Side chains at the interface of a minibinder and a NifU-like protein

A tyrosine sits on a loop just beyond a helix of the NifU-like protein from 16SrIII, the only aromatic residue in the site considered here. We follow a ranked series of variants of a 79-residue helical minibinder against this target. All structures and binding effects are computed estimates, which only experiments could confirm.

Target sequence: MCVMNELQKKLMIQHSSYPQNYGLVKDDSYLYIHYQNNSCGDAIDLQIKIVDGVIVDIKHDTQACAVCCASASLMSVHLKKKTIPETLNKVNHFLGMVKDKNYDETQIDPDLKVFNLLKQPSSRVLCISLPWEAIQKNIEQNHSSLK

Starting binder: SLEEDILLFLLFLAKAVDRDPEMLARFRRHLREHSDSEALFRAIAADPALRRFIESVKGREGRLMRRLMRRTLRALRAQ

Predicted starting complex, target first:
Amino acid sequence: MCVMNELQKKLMIQHSSYPQNYGLVKDDSYLYIHYQNNSCGDAIDLQIKIVDGVIVDIKHDTQACAVCCASASLMSVHLKKKTIPETLNKVNHFLGMVKDKNYDETQIDPDLKVFNLLKQPSSRVLCISLPWEAIQKNIEQNHSSLK
Amino acid sequence: SLEEDILLFLLFLAKAVDRDPEMLARFRRHLREHSDSEALFRAIAADPALRRFIESVKGREGRLMRRLMRRTLRALRAQ
């Protein structure tokens, strides 16, 4: 049995080479955050557009390592068109997976499980996590309807 | 592991070629033409232009990419 599906690995490489939803837009309806990890210097600029409690669009610009860039691209594809509660649930389970905490494996899209190959050293977990933490923080800071 | 080394090498190379349009186009052509990560790696290792580019990448990232490539080639020959 293969440890990882070759399709999933190729998809990750494609997301590094052809990042999806890359590049910020000049549109005031997007909620913006600049998010940076103190330990590694990686940063992301992230925009989300929320209509009727659904994230209808995600844009990003990462100044980061290749693993972080692939993570941002995959995050944007998998969280686009999700409701806010769905998004936060998926973020929590993904972060649980990469940080070796409690999570429900059935809540992790199969394409994202490839990040388990790349969790060492522990500093790489920070790179993988950065885009997912950024969208969580963006929602928390900029979308009061969550309350 | 060999699987991890190949994947990391390919991810780092994908980012490194971004600033060189000719090398980016070469990398993307190989990516389209090959169905798995080992086949993609072998095609890149056999491409003289990409090999020269990899040797030219500066700093820690370049040293890591070259180390990953050499380690992978040794492992593949041992199979």

At the start, the binder's first helix lays L7, L10 and L11 against target I13, while its second helix reaches target K10, S17 and the tyrosine, Y18. Mutations always refer to the binder, and each variant is built on the running best, initially this starting design.

D36T, in the loop after the second helix, is predicted to improve binding greatly. The aspartate lay close to target E6, pairing two negative charges. Threonine still touches E6, and binder S37 gains a hydrogen bond to target K9. Relief of charge repulsion is the likely benefit, and this variant becomes the running best.

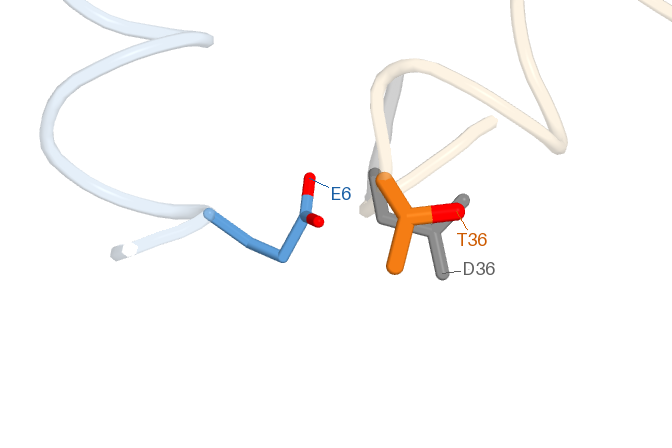
D36T beside target E6, with the old side chain gray, the new one orange and the target's residues blue. Here and below, any dashes link polar atoms that lie close in one sampled model; the discussion ignores those that don't recur across predictions.

With R28F, in the second helix, the modelled interaction gets much weaker. Arginine hydrogen-bonded to both the backbone and side chain of target S17. Phenylalanine rests against target Q14, S17 and Y18 but cannot make those bonds, and binder A14 loses its packing against target S16 and S17, though it gains a backbone hydrogen bond. Position 28 appears to need a polar group, and the mutation is dropped.

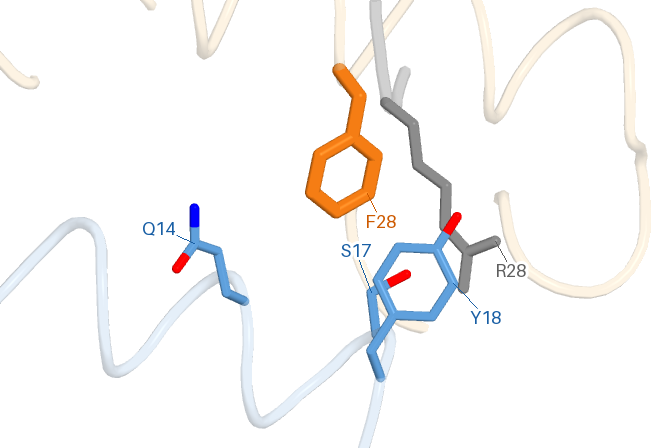
R28F with target Q14, S17 and Y18.

The combination of E3Q, L8S and L31S is strongly disfavored by the calculation. Binder E3 formed a salt bridge with target K9, L8 touched target L118 and R124, and L31 covered target K10, I13 and Q14. Removing a charge and two hydrophobic side chains plausibly costs too much, but the variant has no reliable placement to inspect.

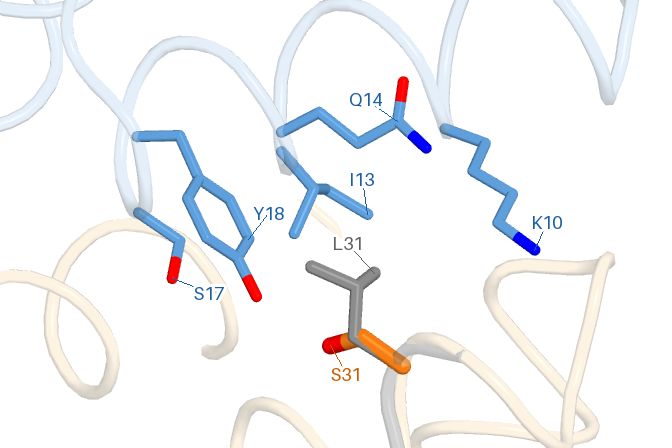
L31S, overlaid on the earlier design's pose, with target K10, I13 and Q14.

Together, E4L, H34Y and S37E are predicted to weaken binding sharply. Binder E4 paired with target R124, H34 made a backbone hydrogen bond to target K10, and S37 hydrogen-bonded to target E6 and K9. A glutamate at 37 may bring back repulsion with E6, although the new arrangement is uncertain and no single mutation can be blamed.

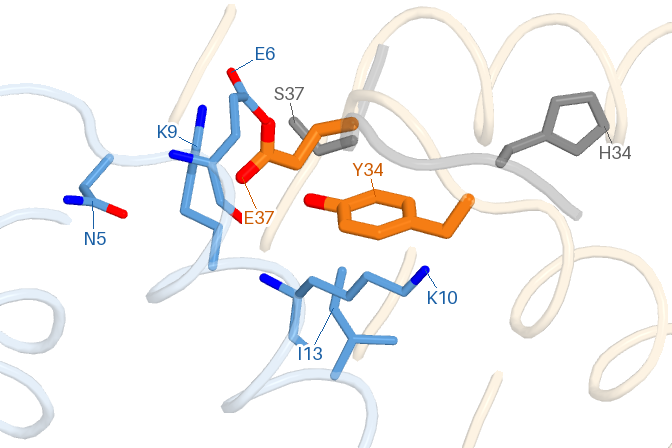
S37E and H34Y, overlaid on the earlier design's pose, with target E6, K9 and K10.

R28V, L31N and H34D make the modelled interaction far weaker. Valine cannot replace arginine's hydrogen bonds to target S17, and asparagine puts a polar amide where leucine met target I13. Either could matter, as could the added charge in the binder's loop, but the model settles on no trustworthy complex.

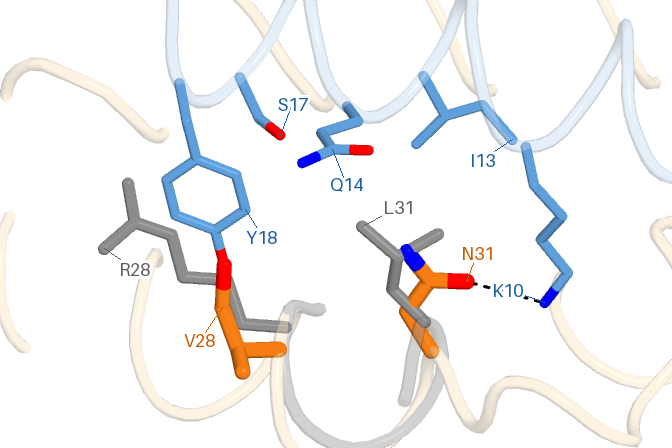
L31N and R28V with target K10, I13, S17 and Y18.

L11D, in the middle of the first helix, is predicted to impair binding severely. Leucine lay against target M12 and I13. The binder now adopts a different pose, with the aspartate touching target N5 and hydrogen-bonding to the backbone of target E6 and L7. Burying a carboxylate against hydrophobic side chains is costly, which probably explains the move.

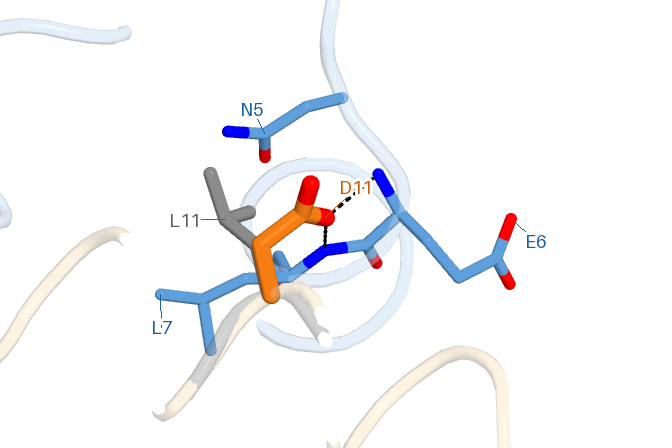
L11D with target N5, E6 and L7, the old binder overlaid on the new pose.

T36S leaves predicted binding about the same. Serine touches target E6 as threonine did, suggesting that the absence of negative charge matters more here than threonine's methyl group. The running best keeps T36.

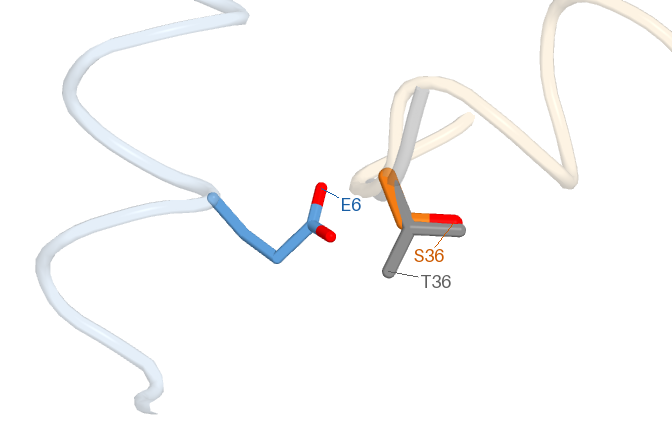
T36S beside target E6.

The calculation strongly disfavors R28M paired with T36D. No dependable pose results, but both changes echo earlier variants: methionine lacks arginine's hydrogen-bond donors for target S17, and aspartate restores the charge that lay near target E6.

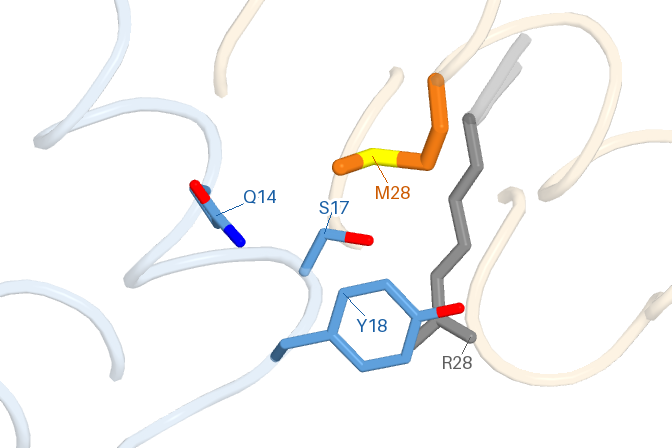
R28M with target Q14, S17 and Y18.

With E4L, L10Q and K15E, all in the first helix, the modelled interaction again gets much weaker. These remove the salt bridge to target R124, make a contact with target I13 polar, and reverse the charge of a lysine lying along target C65, A66 and C69. The new contacts are too uncertain to tell us which matters most.

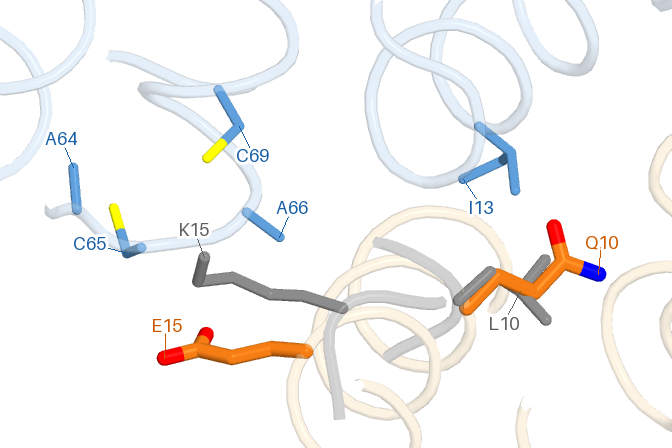
K15E and L10Q with target I13, C65, A66 and C69.

F27Y, in the second helix, makes little difference to predicted binding. Phenylalanine touched target I13 and S17, whereas tyrosine touches only S17. The position seems to tolerate either ring, and F27 stays.

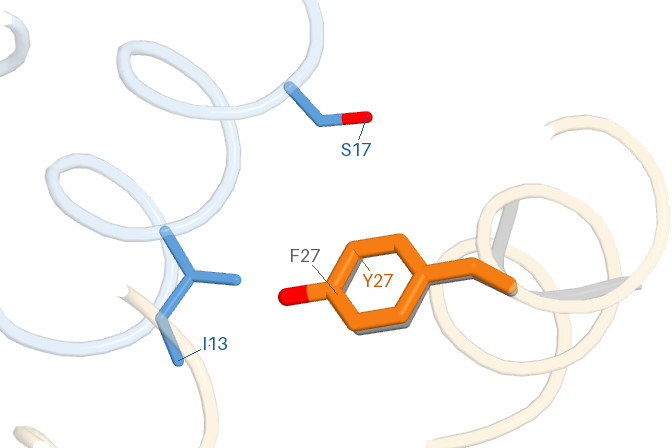
F27Y with target I13 and S17.

Combining F27A, L31F and R32F is predicted to impair binding greatly. Binder F27 and L31 both met target I13, while R32 only grazed target K10 and Y18. Shrinking one packing residue and enlarging the other may spoil the fit around I13, though there is no reliable structure to confirm this.

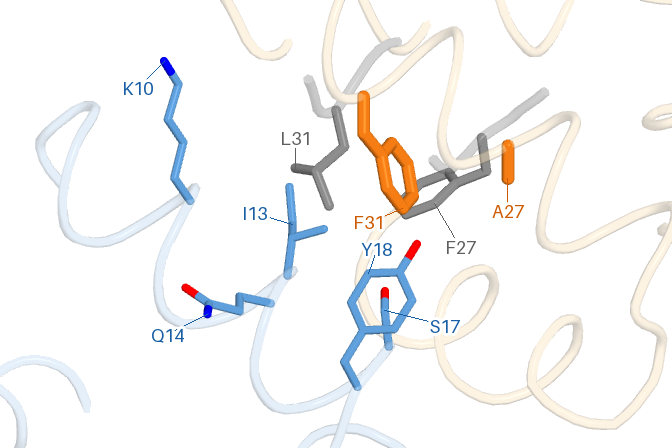
L31F and F27A with target K10, I13, Q14 and S17.

E4L on its own is predicted to weaken binding. The salt bridge to target R124 disappears, and leucine merely brushes target L117 and L118. Contacts elsewhere with target S16 and A66 are lost too. A polar interaction has apparently been traded for very little packing, so the running best still carries only D36T.

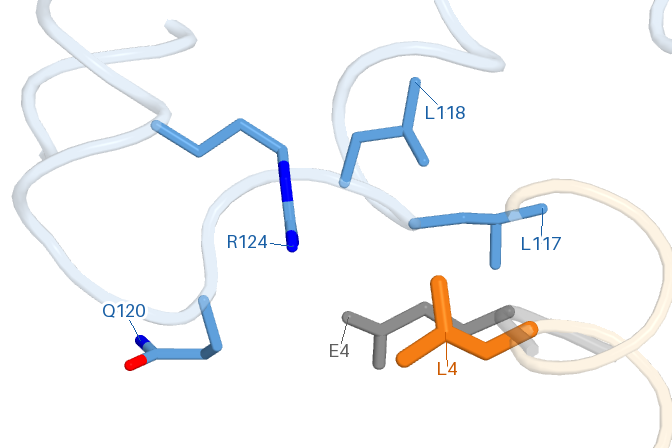
E4L with target L117, L118, Q120 and R124.

With F12I, L24Q and R28D, the modelled interaction gets stronger. Aspartate 28 gives up arginine's bonds to target S17 and hydrogen-bonds to target Y18. Glutamine 24 also rests against Y18, where leucine had scarcely reached S17, and isoleucine 12 keeps the contact with target A66. Elsewhere, binder L7 shifts from target M12 to L117, binder E61 reaches target C65, and binder L8 leaves target L118 and R124. Engaging the tyrosine's ring and hydroxyl is a plausible explanation, but no mutation is isolated. All three enter the running best.

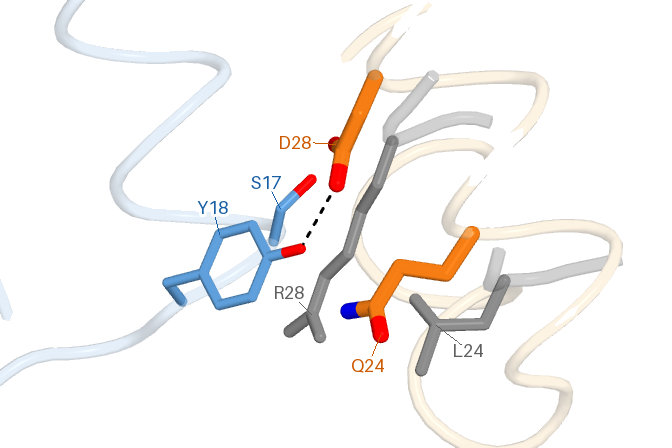
R28D and L24Q with target S17 and Y18.

A14E, in the first helix, is heavily disfavored by the calculation. Alanine sat against target S16 and S17, with a backbone hydrogen bond to S17. The variant cannot be placed with confidence; probably a long, charged side chain has no room where the two helices approach so closely.

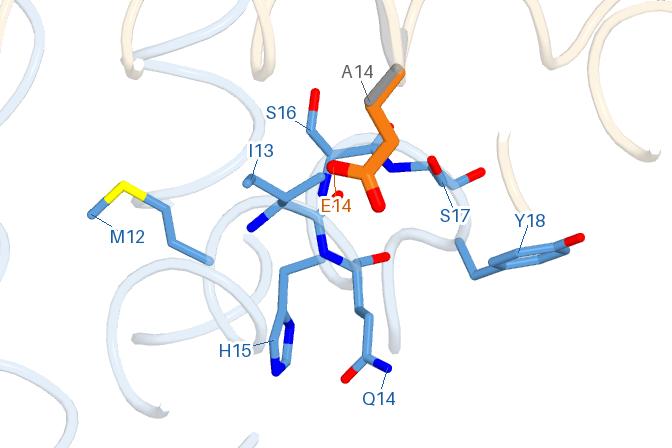
A14E, overlaid on the earlier design's pose, with target I13, S16 and S17.

E4N together with L31M is predicted to strengthen binding. In the running best, binder E4 now rests on target L117 and no longer pairs with R124. Asparagine keeps that contact and adds a hydrogen bond to the L117 backbone, which suits an amide able to donate as well as accept. Methionine preserves leucine's contacts with target K10 and I13, and binder L11 gains target L118. The credit cannot be divided, and both mutations are carried forward.

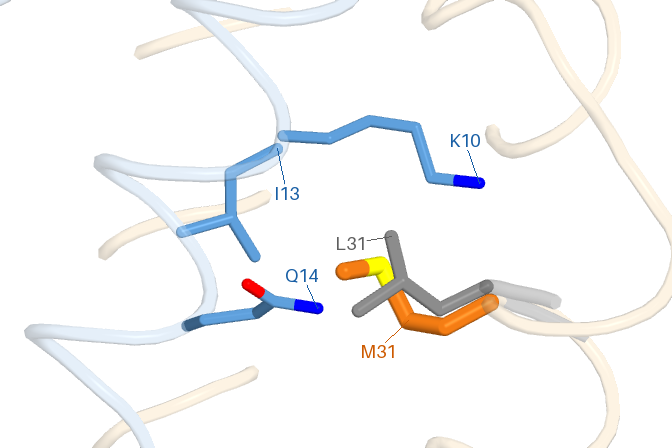
L31M with target K10, I13 and Q14.

I12L with K15Q makes the modelled interaction much weaker. Binder I12 touched target A66, and K15 stretched along target C65, A66 and C69. Lysine's reach or charge may matter, since the variant containing K15E also fared poorly, but neither change was made alone. With no credible pose, the contacts do not explain so large a loss.

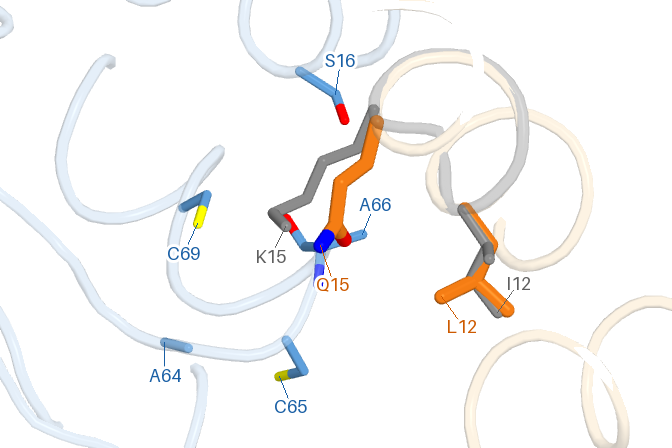
K15Q and I12L, overlaid on the earlier design's pose, with target C65, A66 and C69.

Q24R is essentially neutral in the calculation. Arginine keeps glutamine's packing against target Y18 and adds hydrogen bonds to Y18 and the backbone of target S17. The cost of ordering and desolvating a long side chain may offset these bonds, and Q24 is retained.

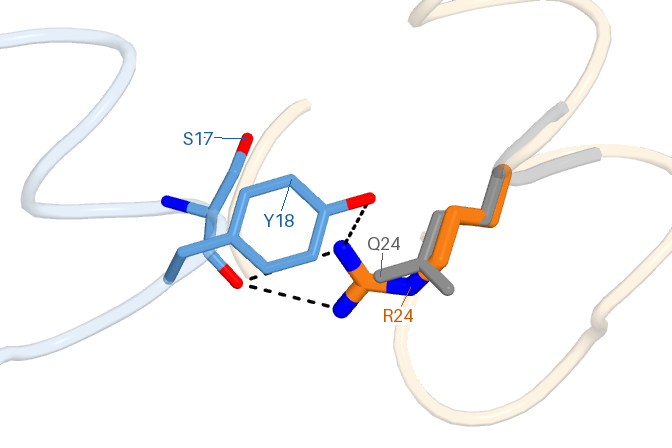
Q24R with target S17 and Y18.

The best design overall carries E4N, F12I, L24Q, R28D, L31M and D36T. It is predicted to bind far better than the start, and its interface is modelled with confidence.

Final binder: SLENDILLFLLILAKAVDRDPEMQARFDRHMREHSTSEALFRAIAADPALRRFIESVKGREGRLMRRLMRRTLRALRAQ

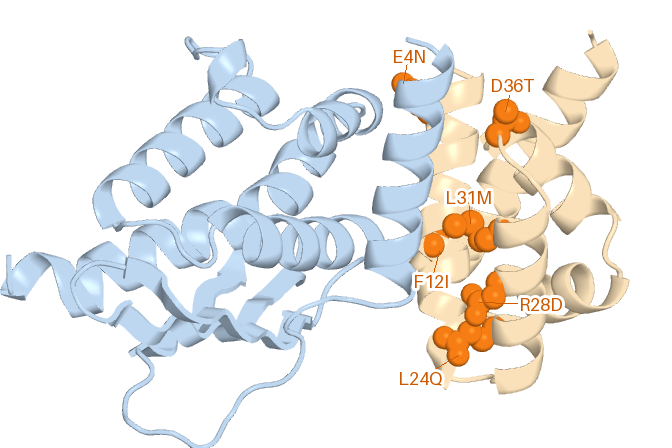
The final complex, with the target pale blue, the binder pale orange and side chains that differ from the start as orange spheres.

For this target, the predictions favor a hydrophobic center, with binder L7, L10, L11, F27 and M31 gathered around target I13. The most direct evidence is at position 11, where aspartate is strongly disfavored, while position 27 also accepts tyrosine. Beside this center, they favor a small alanine at 14 against target S16 and S17 and, judging only from combined mutations, lysine at 15 along target C65, A66 and C69.

Around the rim, the predictions favor polar side chains: a hydrogen-bonding residue at 28 for target S17 or Y18, glutamine or arginine at 24 beside Y18, asparagine at 4 near the backbone of target L117, and neutral threonine or serine at 36. Binder E3 and S37 keep their polar contacts with target K9. The changes to avoid are negative charge at 36 beside target E6, acidic residues at 11 or 14, and hydrophobic replacements for the polar contacts at 4 and 28.